# A minibinder against 2-hydroxy-3-oxopropionate reductase

The surface we are looking at belongs to 2-hydroxy-3-oxopropionate reductase from Thoracicalcarea: a largely hydrophobic strand, with the loops and helices around it. A 78-residue minibinder covered it, pairing two strands with the target's backbone and laying two helices alongside.

Here is the target: MFDTDGARMSALADRVAVADSSRQVAQKADVVITCLPKPEHVEQSYAGPDGLLAGFRPGTVWIDHSTTDYQATMRYHKELKDKQVEMVEAPITGGLSALKTGTMVTYLGGDKAVVELVSPILSASYTNLVYLGPVGSALITKVVSNMLCMLNAIATAEAMMIAKKSGLDLHQFWNAIRAGCGNSFTWETSAPSLLRGDYDPTFTIDLHCKDLDLGYQIAKQHKVPIPLHGLVQQISNQAMYQYGAEAACYSGQRLYEESCGELLRSPGFENWSYENRIIDGSVVPQHRDIQTDGE

And the starting binder: SMFEGLSEFEKYRKKARVFNPDGRTNVVFTALPRPGGELSEEILSILENLADTIDRVNAELSPEEHVTGVLVPEKEPN

Backbone model:
Amino acid sequence: MFDTDGARMSALADRVAVADSSRQVAQKADVVITCLPKPEHVEQSYAGPDGLLAGFRPGTVWIDHSTTDYQATMRYHKELKDKQVEMVEAPITGGLSALKTGTMVTYLGGDKAVVELVSPILSASYTNLVYLGPVGSALITKVVSNMLCMLNAIATAEAMMIAKKSGLDLHQFWNAIRAGCGNSFTWETSAPSLLRGDYDPTFTIDLHCKDLDLGYQIAKQHKVPIPLHGLVQQISNQAMYQYGAEAACYSGQRLYEESCGELLRSPGFENWSYENRIIDGSVVPQHRDIQTDGE
Amino acid sequence: SMFEGLSEFEKYRKKARVFNPDGRTNVVFTALPRPGGELSEEILSILENLADTIDRVNAELSPEEHVTGVLVPEKEPN
Repeated sequence: MFDTDGARMSALADRVAVADSSRQVAQKADVVITCLPKPEHVEQSYAGPDGLLAGFRPGTVWIDHSTTDYQATMRYHKELKDKQVEMVEAPITGGLSALKTGTMVTYLGGDKAVVELVSPILSASYTNLVYLGPVGSALITKVVSNMLCMLNAIATAEAMMIAKKSGLDLHQFWNAIRAGCGNSFTWETSAPSLLRGDYDPTFTIDLHCKDLDLGYQIAKQHKVPIPLHGLVQQISNQAMYQYGAEAACYSGQRLYEESCGELLRSPGFENWSYENRIIDGSVVPQHRDIQTDGE
Repeated sequence: SMFEGLSEFEKYRKKARVFNPDGRTNVVFTALPRPGGELSEEILSILENLADTIDRVNAELSPEEHVTGVLVPEKEPN
């Protein structure tokens, strides 16, 4: 059966060449763009006889969209300076909905002149480019942004379970919190998914646990106490071991359903979707197809 | 915003030509497919947008100056 992603890959393959190694392409490329899921993939692409480092020539710019290891990135930057190669870190945020609407945000770290030089390429994918300073600045920001997402997802499960056990209508409760100071992007977007029972594994718990590990290492290096992060990290690890590495990123919410003996469900979200808009520099989800009938 | 000075494609093109004397500039994409050979929707959309940008840039250049996009599929780690 031919799926839509297979057809898109075929059309893309007609527009680009395919190569066997990063080294070969780095020897001839002026701009190298990587987008890899884990720090070990970035290291594997960078190092060794077939890696980018072995191939880079002076004047090349490496743009890395990966959410990767901060200390390794600082090492790459130092080694690349010796080869007159520039690095731009450009981790992305906003998920699939932001990509479909062109509202994805990328954080930018690197030499400002180099970032300006390559920004036309980046503008193809992003409507909001946020320069944060030298190499390292964007990764720290992205990792901390993911930490807040995961903290808020667990807090969402706790809040919804309190409301459920208290006999509240979870749809009304979700809307009430949206109107107040307890709101967040994660409240807006993870709660509807939870309430329809949709644990979408498009972004896995394994990748979320990787991001929590990255945040821990940055905090440790800078001697920042992170007790809330520590609790969420343990809950997320428990979910990963219980449901598997390929389970949904917010599977920690399932642990609350199991321990409390209640499912967090509400009718009306079966066809829910959202698209993001940029309003005054903020990403605001625009909800669609929430039904309130069946009273 | 922080990007007011970032629209100058000519600076990029001149810098790239200095380091590629054959007159070709390549943009490389490296992505790791999921098990089963698929890219995530997010990565696929980024690659499509970059290919579109390359096409727009090339429309303003002579064929000998065209930028080539190259996809390098990453191997799964052992």

Every structure and change in binding here was predicted by computation rather than observed. Each variant was made from, and compared with, the best design so far, which I'll call the baseline.

## The first strand, central loop and second helix

We begin in the binder's central loop with arginine 34 to lysine, which scored far above the starting design and became the baseline. Neither side chain held a steady contact with the target. Elsewhere, binder Ile46 gained packing against target Leu99, and binder Glu38 moved away from the like charge of target Asp3. Those shifts may have helped, but nothing at position 34 explained so large a gain.

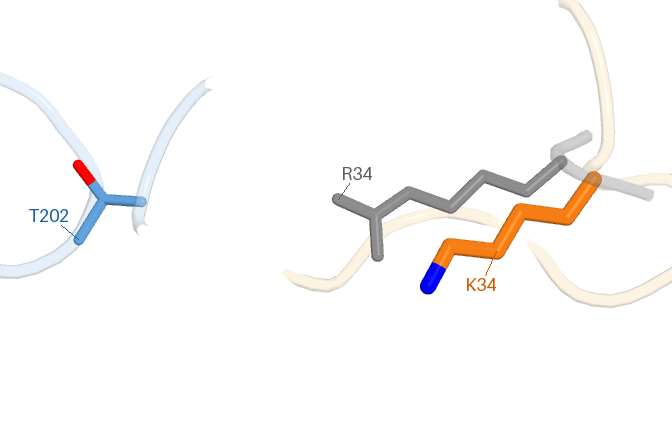
Arginine 34 to lysine near target Thr202, with the old side chain gray, the new one orange and the target blue. Here and below, any dashes link polar atoms that lie close in one sampled model; the text goes by what most predictions agree on, which may be fewer bonds.

Threonine 25 to leucine, in the first strand, scored level with the baseline and was set aside. Both residues lay against target Asp30, and the backbone hydrogen bond that leucine added there brought no evident benefit.

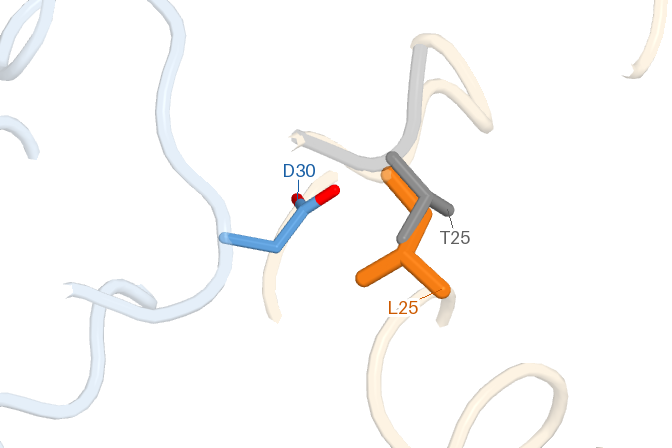
Threonine 25 to leucine beside target Asp30.

With isoleucine 43 to aspartate, in the second helix, the binder was predicted to bind far more weakly. Isoleucine had rested against target Cys35, whereas the variant could not be placed reliably. A plausible inference is that a negative charge was costly in this nonpolar spot, where it would have to shed water.

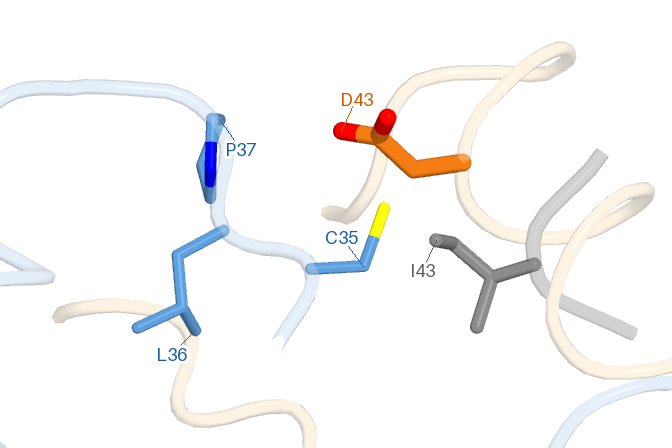
Isoleucine 43 to aspartate, with target Cys35, Leu36 and Pro37.

The next variant combined valine 18 to histidine, threonine 25 to leucine and isoleucine 43 to serine. It scored above the baseline, and all three edits were carried forward. Position 18, in the first helix, had no steady contact before or after, Leu25 stayed on target Asp30, and Ser43 only grazed target Cys35. Meanwhile, binder Phe29 reached that cysteine, and binder Gly37 formed a backbone hydrogen bond with target Asp3. No single edit can take the credit, but in this company position 43 tolerated a small, neutral residue.

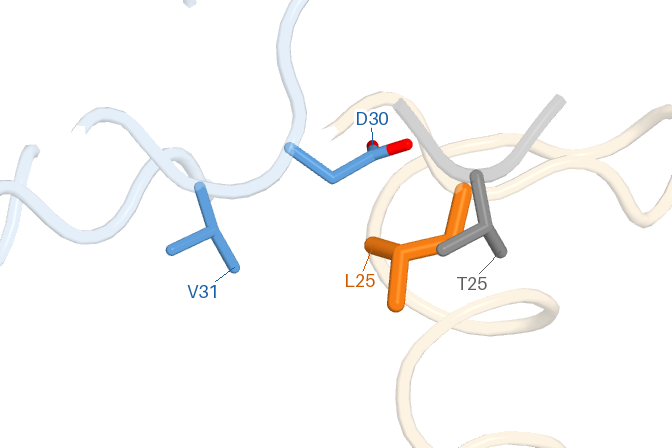
Threonine 25 to leucine, from the combined variant, with target Asp30 and Val31.

Farther along the second helix, glutamate 48 to asparagine scored far below the baseline. Glutamate had formed a salt bridge with target Arg8 and leaned on target Leu12. The shorter, uncharged asparagine merely brushed target Leu12 and Arg15, so the position probably needed charge, reach or both.

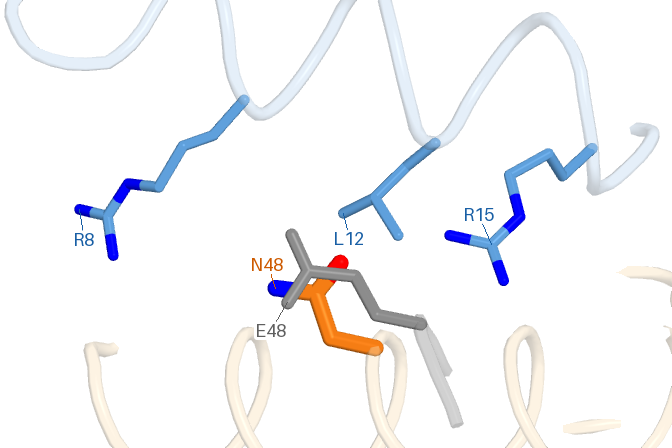
Glutamate 48 to asparagine, with target Arg8, Leu12 and Arg15.

## The loops and the second strand

Lysine 75 to leucine, in the binder's tail, was predicted to bind far more weakly. Lysine's backbone had hydrogen-bonded to target Gln44. With leucine, no trustworthy arrangement of the complex emerged, so there were no new contacts to explain the drop.

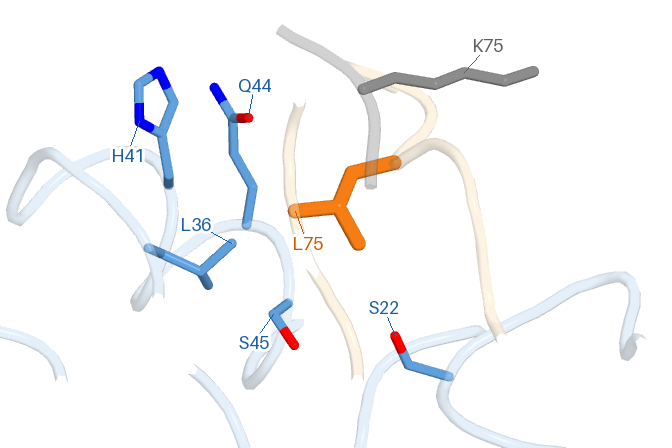
Lysine 75 to leucine, with target Ser22, Leu36, His41, Gln44 and Ser45.

Back in the central loop, glycine 37 to serine scored far below the baseline. The backbone bond to target Asp3 disappeared, the binder shifted, and its first strand lost packing against target Val32, Thr34 and Cys35. Glycine can adopt backbone angles that strain other residues, and the loop may have relied on that freedom.

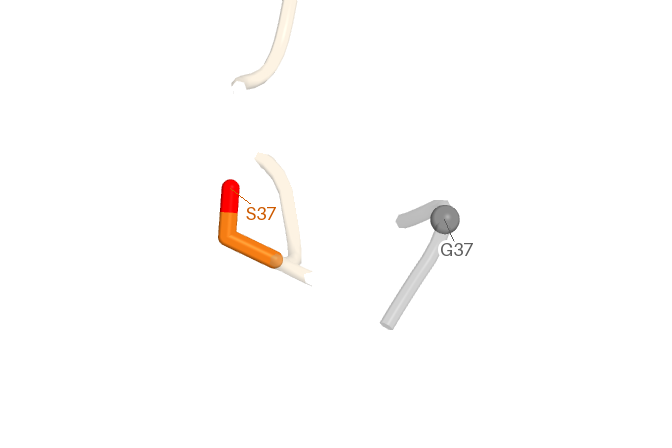
Glycine 37 to serine, with the old binder laid onto the new pose and no target residue close enough to draw.

In the second strand, glycine 69 to leucine was predicted to bind more tightly, and it joined the baseline. The backbone pairing with target Ala17 survived, while the new side chain settled against target Val16. Binder Val70 also gained contact with target Ala17. Here, apparently, there was room to add hydrophobic packing without disturbing the strand.

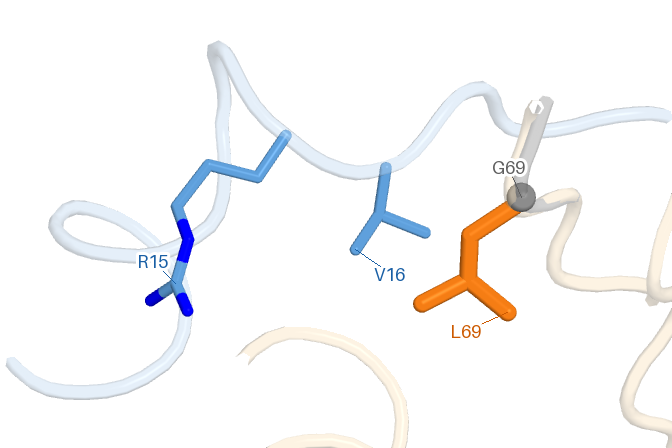
Glycine 69 to leucine beside target Arg15 and Val16.

Asparagine 20 to tryptophan, in the loop after the first helix, left predicted binding about the same and was not kept. Asparagine had no steady partner, while tryptophan lay against target Lys28 and Arg57. Touching more of the target was evidently not enough.

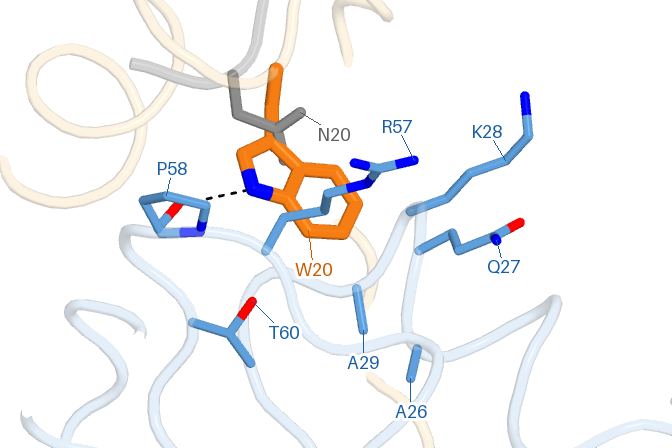
Asparagine 20 to tryptophan, with target residues including Lys28, Arg57 and Pro58.

Lysine 75 to leucine then returned on the updated baseline, and scored below it. This time leucine kept the backbone bond to target Gln44, but neighbouring binder Glu74 lost its own hydrogen bond to that residue. Both results suggested that lysine suited this polar tail better, perhaps by influencing how its neighbours sat.

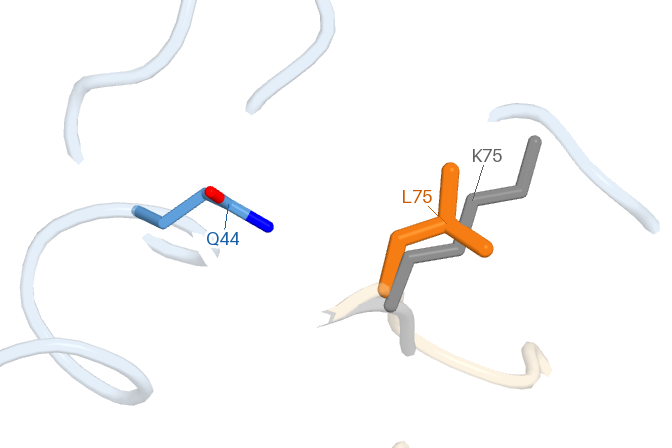
Lysine 75 to leucine beside target Gln44.

## The first helix

Tyrosine 12 to lysine scored about even with the baseline, so tyrosine stayed. Lysine kept contact with target Leu117 but gave up target Val61 and a hydrogen bond to the backbone of target Asp30. New packing by binder Leu6 and Phe9 may have compensated.

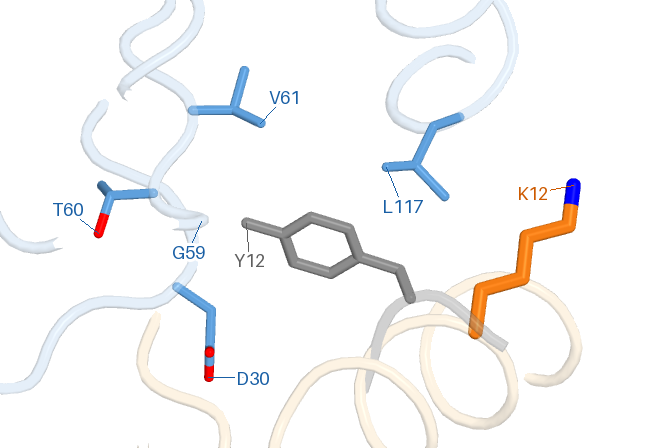
Tyrosine 12 to lysine, with target residues including Asp30, Val61 and Leu117.

One turn along, lysine 15 to valine was predicted to bind far more tightly, giving a new baseline. Lysine had made no lasting contact, whereas valine sat against target Pro120. Binder Met2 and Phe3 also gathered onto target Leu117, while binder Tyr12 let go of target Asp30 and Leu117. A compact nonpolar side chain seems to have helped this end of the binder resettle on a hydrophobic patch.

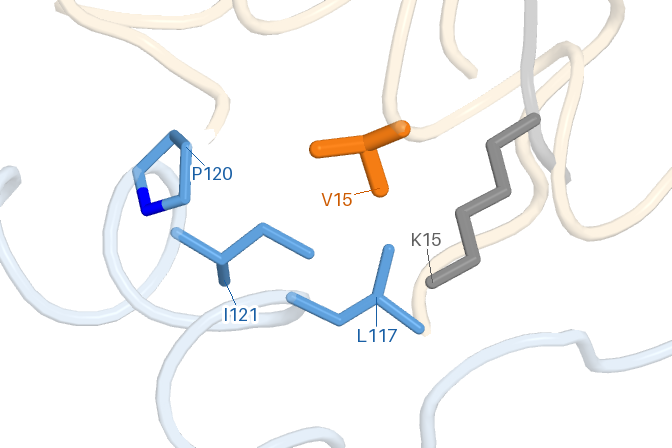
Lysine 15 to valine, with the old binder laid onto the new pose, near target Leu117, Pro120 and Ile121.

## Around the target's amino terminus and strand

Proline 73 to leucine, in the second strand, made no real difference to predicted binding and was dropped. Leucine held on to target Val18 but lost target Phe2. Binder Glu74 gained hydrogen bonds to target Ser22 and Ser45, possibly an even trade.

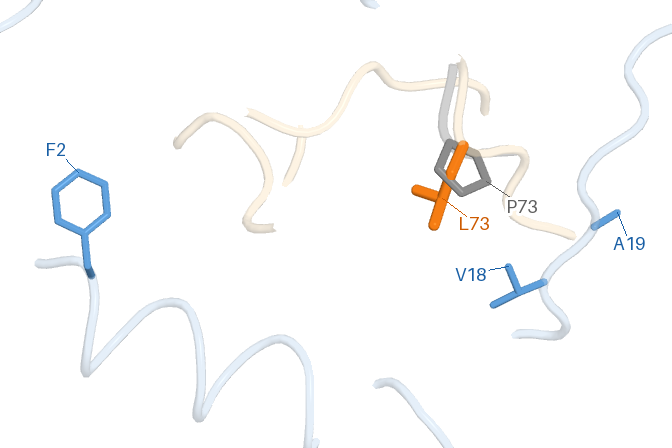
Proline 73 to leucine, with target Phe2, Val18 and Ala19.

In the second helix, serine 43 to alanine scored on a par with the baseline, which kept its serine. Both residues only skimmed target Cys35. The hydroxyl therefore seemed dispensable, and the tolerance of small neutral residues again pointed to charge as aspartate's problem.

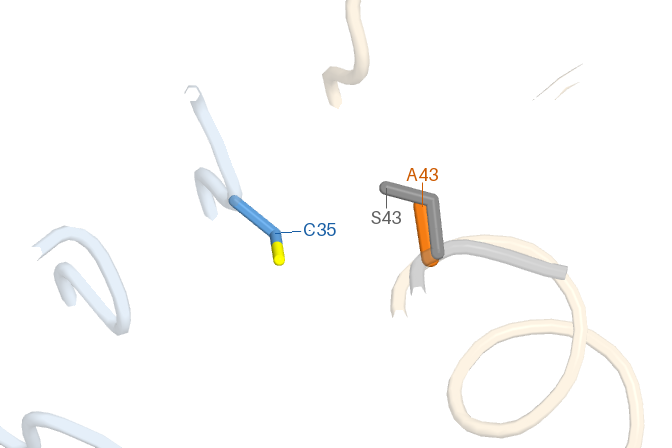
Serine 43 to alanine beside target Cys35.

With proline 33 to phenylalanine, in the central loop, the binder was predicted to bind about as tightly as before, and the baseline stood. Proline had touched target Phe2, while the larger ring reached target Met9 instead. Binder Lys34, Glu38 and Ser40 took over contact with target Phe2, apparently rearranging the packing without improving it.

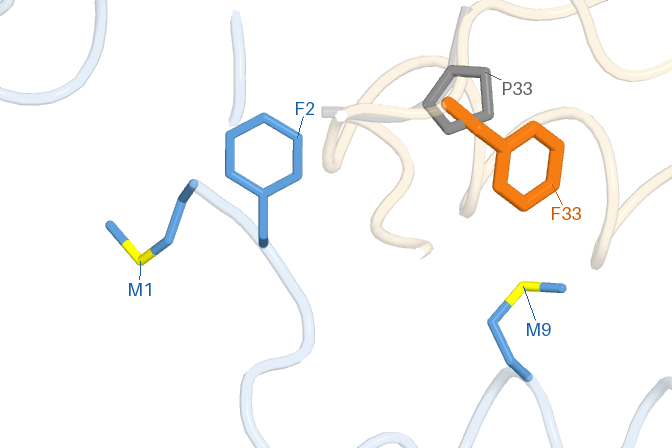
Proline 33 to phenylalanine, with target Met1, Phe2 and Met9.

Arginine 24 to tyrosine, just before the first strand, scored much like the baseline and was not adopted. Either side chain made only glancing contact with target Asp30, so there was probably little to lose.

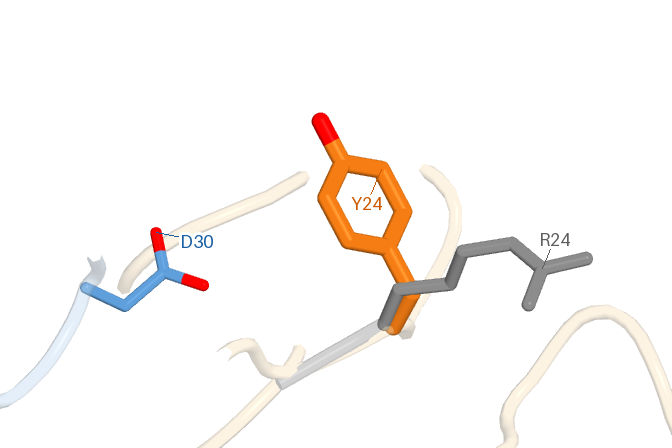
Arginine 24 to tyrosine beside target Asp30.

## The whole interface

The best design was the baseline reached with lysine 15 to valine, and it scored far above the start. It also carried valine 18 to histidine, threonine 25 to leucine, arginine 34 to lysine, isoleucine 43 to serine and glycine 69 to leucine.

Its sequence was: SMFEGLSEFEKYRKVARHFNPDGRLNVVFTALPKPGGELSEESLSILENLADTIDRVNAELSPEEHVTLVLVPEKEPN

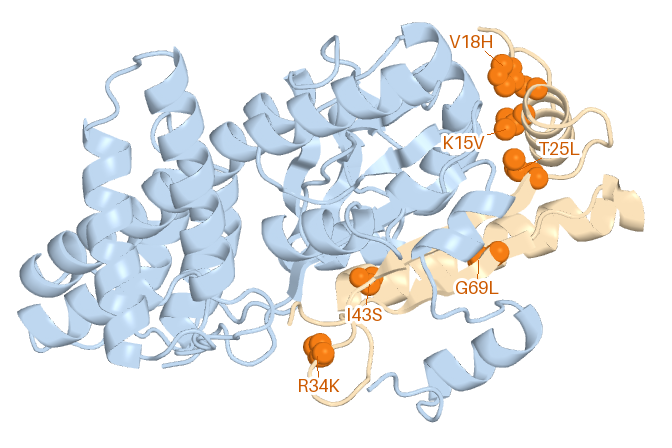
The final complex, with the target pale blue, the binder pale orange and side chains that differ from the start as orange spheres.

So what did this target want? The modelled interface rested on backbone pairing: binder Asn26, Val28 and Thr30 ran along target Asp30 to Cys35, and binder Leu69 and Leu71 along target Ala17 and Ala19. On that frame, the predictions favored nonpolar side chains facing nonpolar partners, with binder Val15 on target Pro120 and binder Leu69 on target Val16.

They also favored glutamate at binder position 48, reaching target Arg8. Binder Asp52 and Asp55 made similar salt bridges with target Arg15, though neither was varied. In the binder's loops, the preferences were glycine at 37 and, for less clear reasons, lysine at 34 and 75.

As for what to avoid, the predictions went against aspartate at binder position 43, where neutral residues were tolerated, and against asparagine at 48, serine at 37 and leucine at 75. Aromatic rings at loop positions 20, 24 and 33 brought no predicted gain.